Nanobody recognition of a DUF2325 domain from Blautia

The site on this DUF2325 domain-containing protein from Blautia poses a mixed chemical problem. A short strand offers backbone hydrogen bonds, but its flanks combine nonpolar side chains with lysine, arginine and aspartate. A binder must cover the nonpolar surface without stranding polar groups away from water. All structures and outcomes here are model predictions, and experiments might show different effects on binding.

Target sequence: MSIVIIIGGNERMVTRYENLCENYGCKAKVFVKEHGSIKKKMGCPDLLLMFTNTVSHKMVMNASQEAKRNKIPIVRIHRASTAALQSVLEDIKGGVIHA

Starting nanobody: EVQLVESGGGLVQPGGSLRLSCAASGRTVSSYTMAWFRQAPGQEREFVAGIFGNGRLTLYADSVRGRFTNSRDNSKNTLYLQMNSLRAEDTAVYYCAADDSSGFWDNMIRGEMDYWGQGTLVTVSS

Backbone model:
Amino acid sequence: MSIVIIIGGNERMVTRYENLCENYGCKAKVFVKEHGSIKKKMGCPDLLLMFTNTVSHKMVMNASQEAKRNKIPIVRIHRASTAALQSVLEDIKGGVIHA
Amino acid sequence: EVQLVESGGGLVQPGGSLRLSCAASGRTVSSYTMAWFRQAPGQEREFVAGIFGNGRLTLYADSVRGRFTNSRDNSKNTLYLQMNSLRAEDTAVYYCAADDSSGFWDNMIRGEMDYWGQGTLVTVSS
């Protein structure tokens, strides 16, 4: 089972993000707002996903720095939508990038 | 500091197969993000396949999915590209690239990589 860290998004949508990831065999850990302990709680995920339109520049920098340290792939998605999340999950499942 | 040398290119008929190698020297690249790109005459360089530093995720361009397999042998410090069911449009110079910085998906696809090889020519012709 792949572990996906999600940074940002809508707080009311957390359960939906989690359920969508579960349908693709992934476990989501969602951090909508800045947490002082993201570094401690991030663990070793397979992917870090950021909804960049919903997060501060500092959140992006902090999460990115931690992911870089652990060589974790980072996906940046402009809009916080379940459709965009689903597209990334399809790419992971199929191992294909839409270029 | 890192040098990448591609090999394995050549002339092959449509439907044939080739295996490209990218030997890294100077440093161990086992935790690097590594990728293959290609450039046909008169065209822009395009992403073909990549593997991230954690080794858990390998991504392919739509045009090669199901036909190409990207793999890494850390004991030989080498990246491979197995190319099957080759087509005329696969004709290009193939480049290996490596990056020890972040694993940003978009940076890799755009070819924002620290180290590049000299390339190996693949020609698919009947």
């Amino acid at each position: 089972m792949s572990i996906v860290i999600i940074i940002g998004g809508n707080e009311r949508m957390v359960t939906r993000y989690e359920n969508l990831c579960e349908n693709y065999g992934c476990k989501a850990k969602v951090f909508v707002k800045e947490h002082g302990s993201i570094k401690k709680k991030m663990g070793c995920p397979d992917l870090l996903l950021m909804f960049t339109n919903t997060v501060s520049h500092k959140m992006v920098m902090n999460a990115s720095q931690e992911a870089k340290r652990n060589k974790i792939p980072i996906v940046r998605i402009h809009r916080a939508s379940t459709a965009a999340l689903q597209s990334v999950l399809e790419d992971i499942k199929g191992g294909v990038i839409h270029a | 500091e890192v040098q990448l040398v591609e090999s394995g290119g050549g002339l092959v008929q449509p439907g044939g197969s080739l295996r490209l190698s990218c030997a890294a020297s100077g440093r161990t690249v086992s935790s690097y993000t590594m990728a293959w790109f290609r450039q046909a005459p008169g065209q822009e360089r395009e992403f073909v396949a990549g593997i991230f530093g954690n080794g858990r995720l390998t991504l392919y361009a739509d045009s090669v999915r199901g036909r190409f397999t990207n793999s890494r042998d850390n004991s030989k410090n080498t990246l491979y590209l197995q190319m099957n069911s080759l087509r005329a449009e696969d004709t290009a110079v193939y480049y290996c690239a490596a990056d020890d910085s972040s694993g940003f998906w978009d940076n890799m696809i755009r070819g924002e990589m620290d180290y590049w090889g000299q390339g190996t020519l693949v020609t698919v012709s009947s």

Numbering is sequential along each chain, not by an antibody scheme. At the start, the nanobody's CDR3 loop pairs its backbone with target Ile74, while CDR2 lies against target Asp46, Lys71 and Pro73. Each candidate carries one or two swaps in the nanobody and is compared with the reference, the best design so far.

(1) Phe52Leu, in CDR2, scores level with the reference and is not retained. Leucine rests on target Pro73 as phenylalanine does, which suggests that this nonpolar contact does not require an aromatic ring.

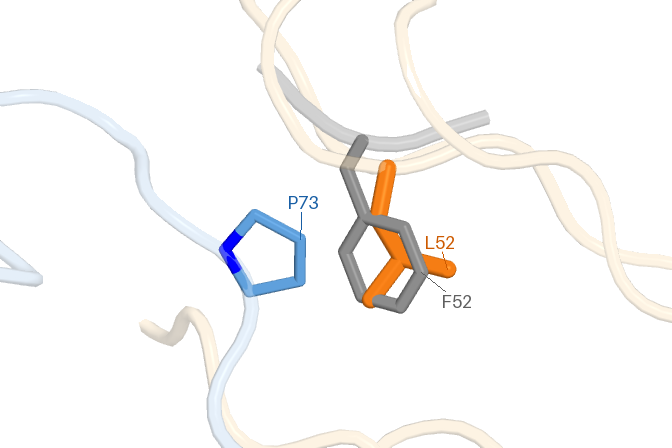
Phe52Leu beside target Pro73, with the old side chain gray, the new one orange and target residues blue, as in all close-ups. Throughout, dashed lines are the polar contacts of just the one model drawn; the text counts only contacts that most of the models share.

(2) Ser102Pro, in CDR3, leaves predicted affinity about the same. Both residues lie against target Lys68, and binder Asn107 gains a hydrogen bond to target Arg76. The loop appears to tolerate proline's restricted backbone without profiting from it, so serine stays.

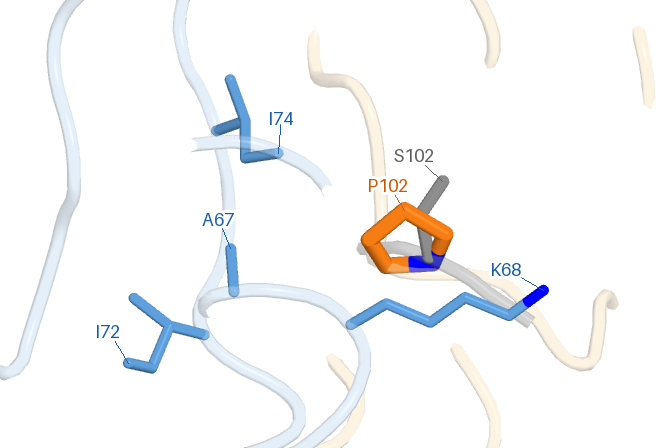
Ser102Pro with target Ala67, Lys68, Ile72 and Ile74.

(3) Gly103Val, in CDR3, is expected to enhance affinity and becomes the reference. Glycine offers only backbone hydrogen bonding to target Ile74. Valine keeps this and adds packing against target Lys68, Lys71, Ile72 and Ile74. It probably fills a vacant niche lined by the isoleucines and the hydrocarbon stems of the lysines.

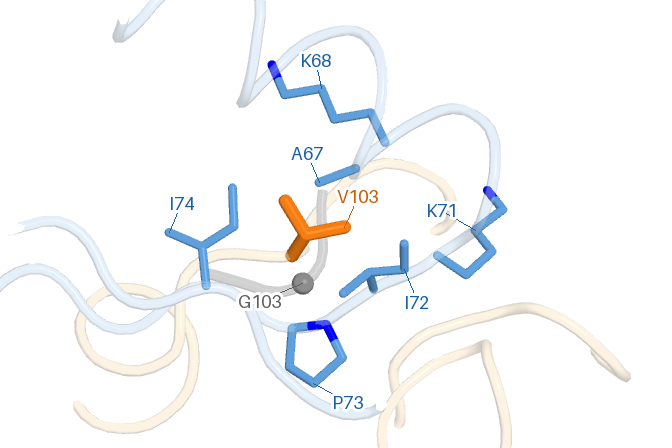
Gly103Val among target Ala67, Lys68, Lys71, Ile72, Pro73 and Ile74.

(4) Trp105Phe and Met108Leu, made together in CDR3, score above the reference, and both are carried forward. Tryptophan reaches across target Leu47, Val75, Val88, Asp91 and Ile92. Phenylalanine keeps Leu47 and Val75 and settles along the strand at Pro73 and Ile74, with the backbone pairing intact. Neither residue at 108 makes lasting contact with the target. The smaller ring may fit better, but the swaps cannot be credited separately.

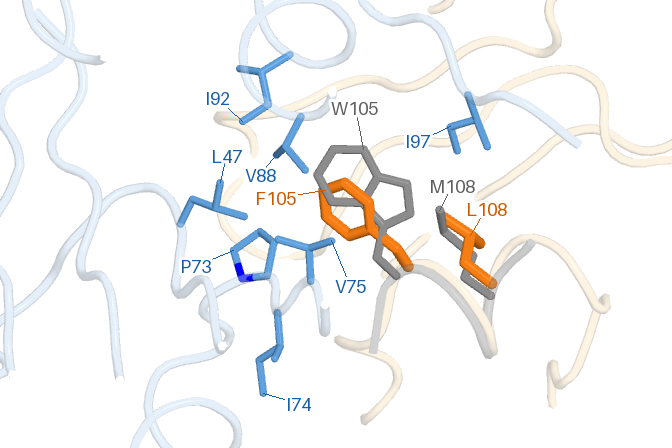
Trp105Phe and Met108Leu, with target Leu47, Pro73, Ile74, Val75, Val88, Ile92 and Ile97.

(5) Val103Asn is expected to reduce affinity. Asparagine keeps most of valine's contacts but trades packing on target Ile72 for a hydrogen bond to that residue's backbone. The bond probably does not repay the cost of stripping water from an amide in a largely nonpolar niche. Valine remains.

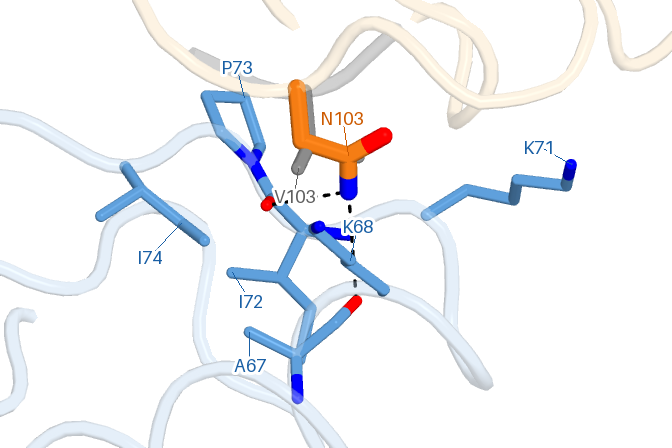
Val103Asn among target Ala67, Lys68, Lys71, Ile72, Pro73 and Ile74.

(6) With Leu57His in CDR2, the candidate scores about even with the reference. Leucine touches target Pro73 and Ile92; histidine keeps Pro73, gives up Ile92 and hydrogen-bonds to the backbone of target Asp46. The polar gain and nonpolar loss may roughly cancel, and the swap is set aside.

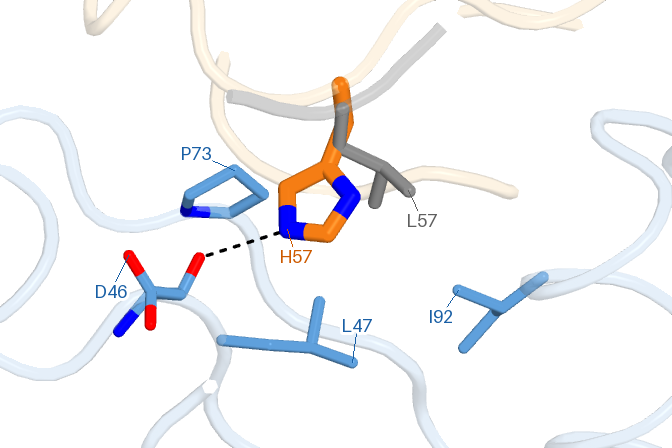
Leu57His with target Asp46, Leu47, Pro73 and Ile92.

(7) Ser101Thr, in CDR3, makes little difference to predicted affinity and is not kept. Serine only grazes target Lys71, and threonine only grazes target Lys68. The added methyl group seems to find nothing substantial to cover.

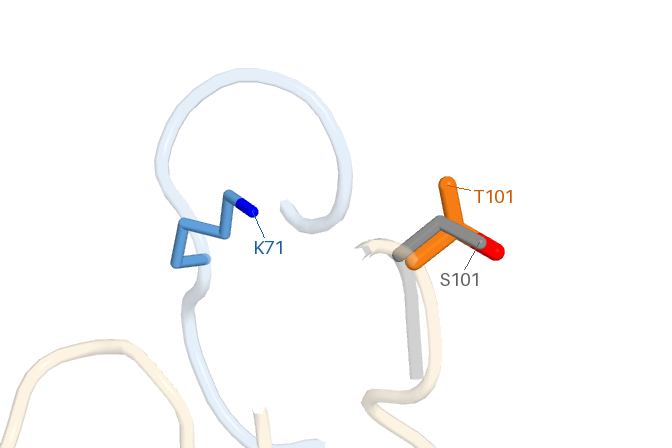
Ser101Thr near target Lys71.

(8) Phe105Tyr scores below the reference. Tyrosine hydrogen-bonds to target Asp91 and keeps both Val75 and the backbone pairing, but loses packing on target Leu47, Pro73 and Ile74. Satisfying the hydroxyl may draw the ring out of its nonpolar seat. Phenylalanine is retained.

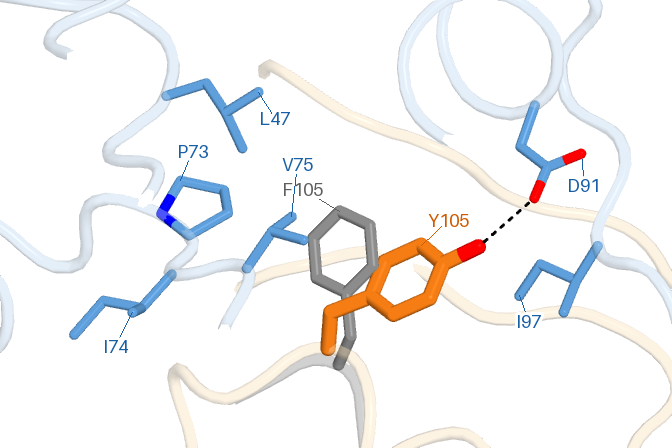
Phe105Tyr with target Leu47, Pro73, Ile74, Val75, Asp91 and Ile97.

(9) For Val103Tyr, a large reduction in affinity is predicted. Tyrosine still lies against target Lys68 and Lys71 and hydrogen-bonds to the latter, but it no longer packs against Ile72 or Ile74. The ring is probably too large for the niche that valine occupies, and the reference stands.

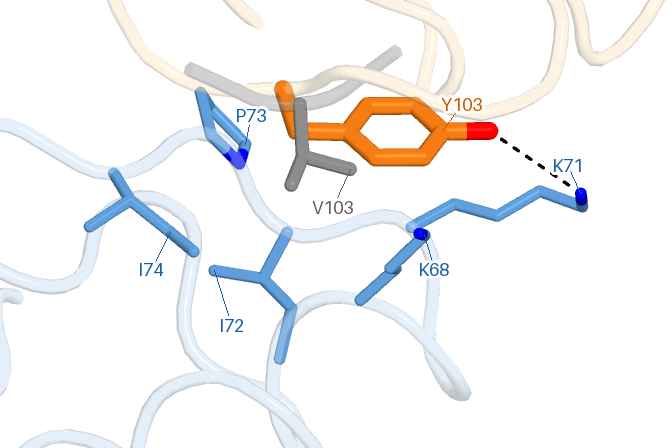
Val103Tyr with target Lys68, Lys71, Ile72, Pro73 and Ile74.

(10) Asp106Gly, in CDR3, is expected to reduce affinity and is dropped. Aspartate forms a salt bridge with target Arg76, whereas glycine has no persistent contact. The carboxylate may also offset repulsion from binder Arg110, which lies near the same arginine.

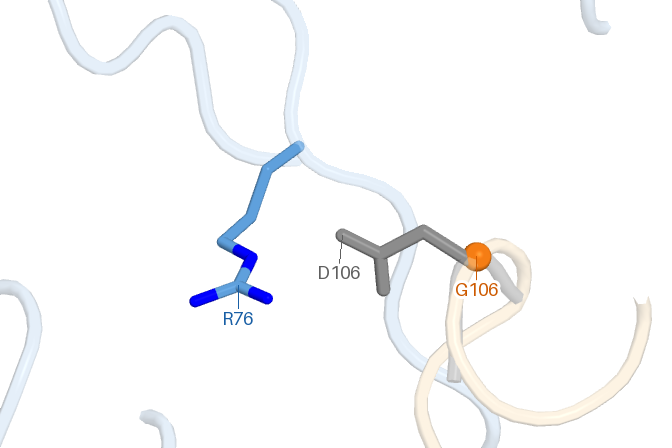
Asp106Gly opposite target Arg76.

(11) Phe105Leu scores above the reference and replaces it. Leucine keeps target Val75 and the backbone pairing with Ile74, and exchanges packing on Leu47, Pro73 and Ile74 for contact with Ile97. Binder Val103 now reaches target Ala67, and binder Asn54 gains hydrogen bonds to the backbone of target Asp46 and Lys71. A smaller, flexible hydrocarbon may let the loops seat more comfortably.

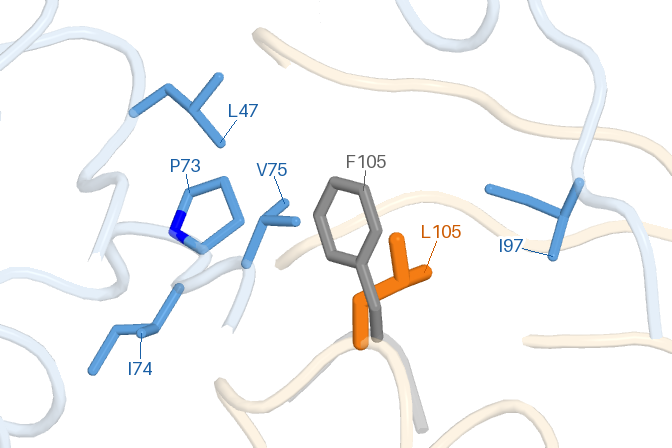
Phe105Leu with target Leu47, Pro73, Ile74, Val75 and Ile97.

(12) Asp106His falls far below the reference. The salt bridge to target Arg76 disappears, and histidine finds no stable partner. Binder Val103 also slips from target Ala67, and CDR2 loses contacts with target Asp46. Adding bulk while removing the negative charge seems to unsettle the wider interface, so aspartate stays.

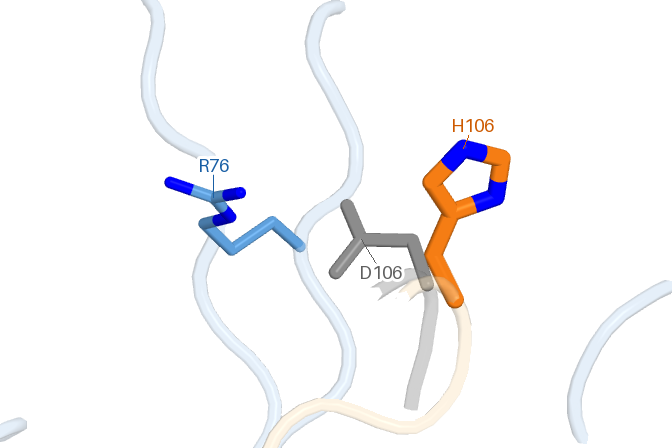
Asp106His opposite target Arg76.

(13) Phe52Tyr and Leu57Gly, combined in CDR2, are expected to reduce affinity sharply. Tyrosine preserves the contact with target Pro73, but glycine loses leucine's hold on it, and the nanobody shifts on the target. Removing support at 57 is a plausible cause, though the new hydroxyl at 52 could contribute. Neither swap is kept.

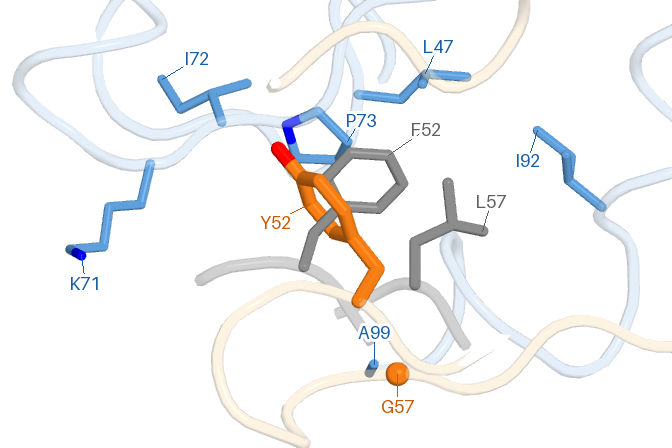
Phe52Tyr and Leu57Gly, with target Leu47, Lys71, Ile72, Pro73, Ile92 and Ala99.

(14) The CDR2 swap Gly53Ala scores below the reference. Alanine presses against target Lys71, which glycine merely brushes, while neighbouring binder Asn54 loses its packing on Lys71 and its hydrogen bonds to the target. The methyl group may crowd the turn or alter its backbone shape. Glycine remains.

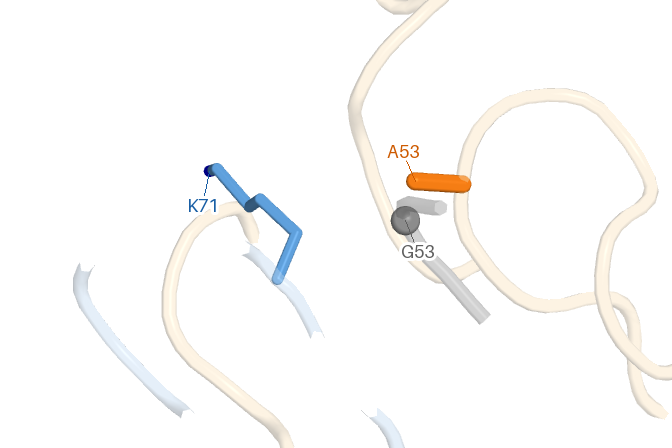
Gly53Ala beside target Lys71.

(15) Asp106Trp is predicted to reduce affinity greatly and is discarded. In place of the salt bridge, the indole makes only glancing contact with target Val75 and Arg76. Binder Val103 and Phe104 also lose target Ala67 and Ser64, respectively, suggesting that the ring disturbs the loop without finding a seat.

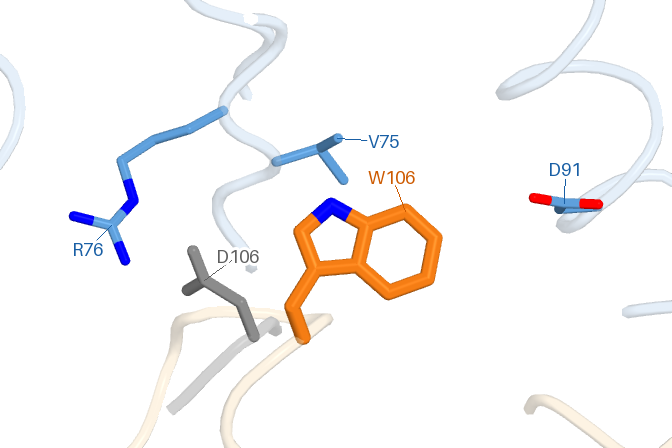
Asp106Trp with target Val75, Arg76 and Asp91.

(16) Phe104Tyr, in CDR3, scores on a par with the reference. Either ring lies against target Ile74 and Arg76, and tyrosine turns packing on target Ser64 into a hydrogen bond. That bond may simply replace one the hydroxyl would make with water. Phenylalanine stays.

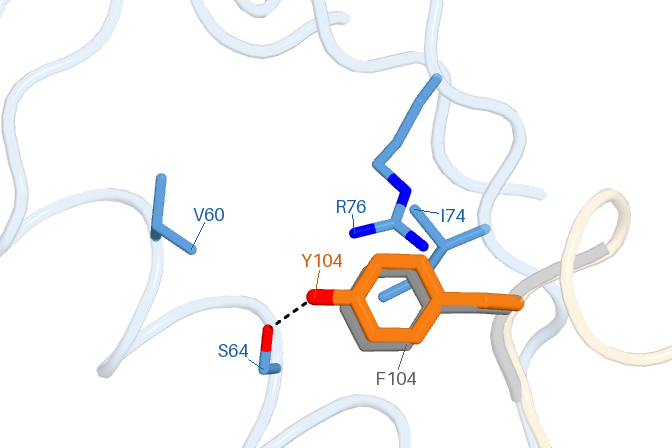
Phe104Tyr with target Val60, Ser64, Ile74 and Arg76.

(17) A reduction in affinity is expected from Asp106Tyr, which is not adopted. Tyrosine packs against target Val75 and Asp91 and hydrogen-bonds to Asp91, but abandons Arg76. These new contacts may explain why it costs less than histidine or tryptophan, yet they apparently cannot replace the charge pair.

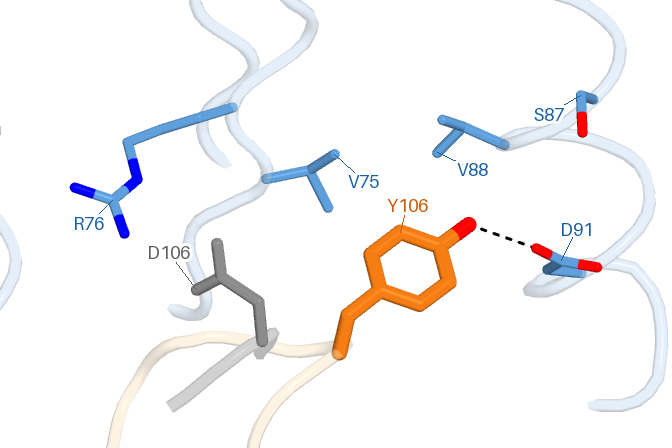
Asp106Tyr with target Val75, Arg76, Ser87, Val88 and Asp91.

(18) Asn54Ala, in CDR2, scores above the reference and is adopted. Alanine keeps the packing on target Lys71 but loses asparagine's hydrogen bonds to the backbone of Asp46 and Lys71. Binder Arg56 gives up its salt bridge with target Asp46 and bonds to the backbone of Asn70 and Lys71. Binder Phe52 leaves target Pro73, while framework Phe47 meets target Ile97. The smaller residue may permit a better loop arrangement, although these mixed changes do not clearly explain the gain.

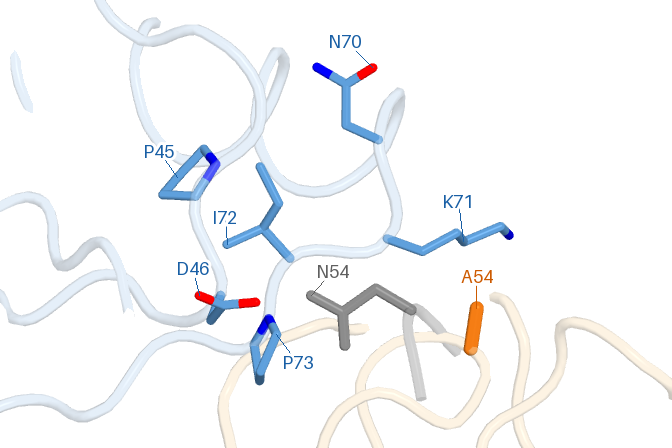
Asn54Ala with target Pro45, Asp46, Asn70, Lys71, Ile72 and Pro73.

This last candidate is the best overall. It carries Asn54Ala, Gly103Val, Trp105Leu (by way of phenylalanine) and Met108Leu, scores far above the starting nanobody, and has a confidently predicted interface.

Final nanobody: EVQLVESGGGLVQPGGSLRLSCAASGRTVSSYTMAWFRQAPGQEREFVAGIFGAGRLTLYADSVRGRFTNSRDNSKNTLYLQMNSLRAEDTAVYYCAADDSSVFLDNLIRGEMDYWGQGTLVTVSS

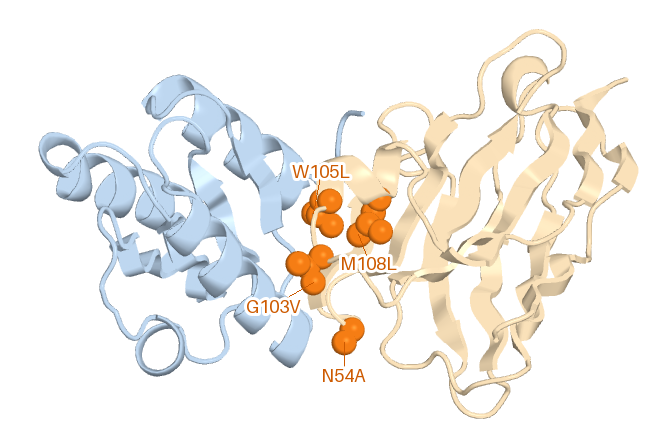
The final complex, with the target pale blue, the binder pale orange and side chains that differ from the start as orange spheres.

The predictions favor a binder whose CDR3 pairs with the target strand through backbone hydrogen bonds from positions 103 and 105 to Ile74, with compact hydrocarbon side chains at both. Valine at 103 suits the niche formed by target Ala67, Lys68, Ile72 and Ile74, and leucine at 105 covers target Pro73, Val75 and Ile97. Between them, either phenylalanine or tyrosine serves at 104, and aspartate at 106 outperforms every alternative tried opposite target Arg76. In CDR2, the preference is for small residues near target Lys71: glycine at 53 and alanine at 54. In the final model, binder Asp100 also forms a salt bridge with Lys71, while binder Leu59, Tyr60 and Ile109 engage the target's C-terminal tail, though no swap tests these contacts.

The same predictions disfavor polar or bulky side chains at 103, tyrosine at 105, loss of the negative charge at 106, alanine at 53, and the combination of tyrosine at 52 with glycine at 57. At this site, a new hydrogen bond is not expected to compensate for giving up close nonpolar packing at 103 or 105, or the salt bridge to target Arg76.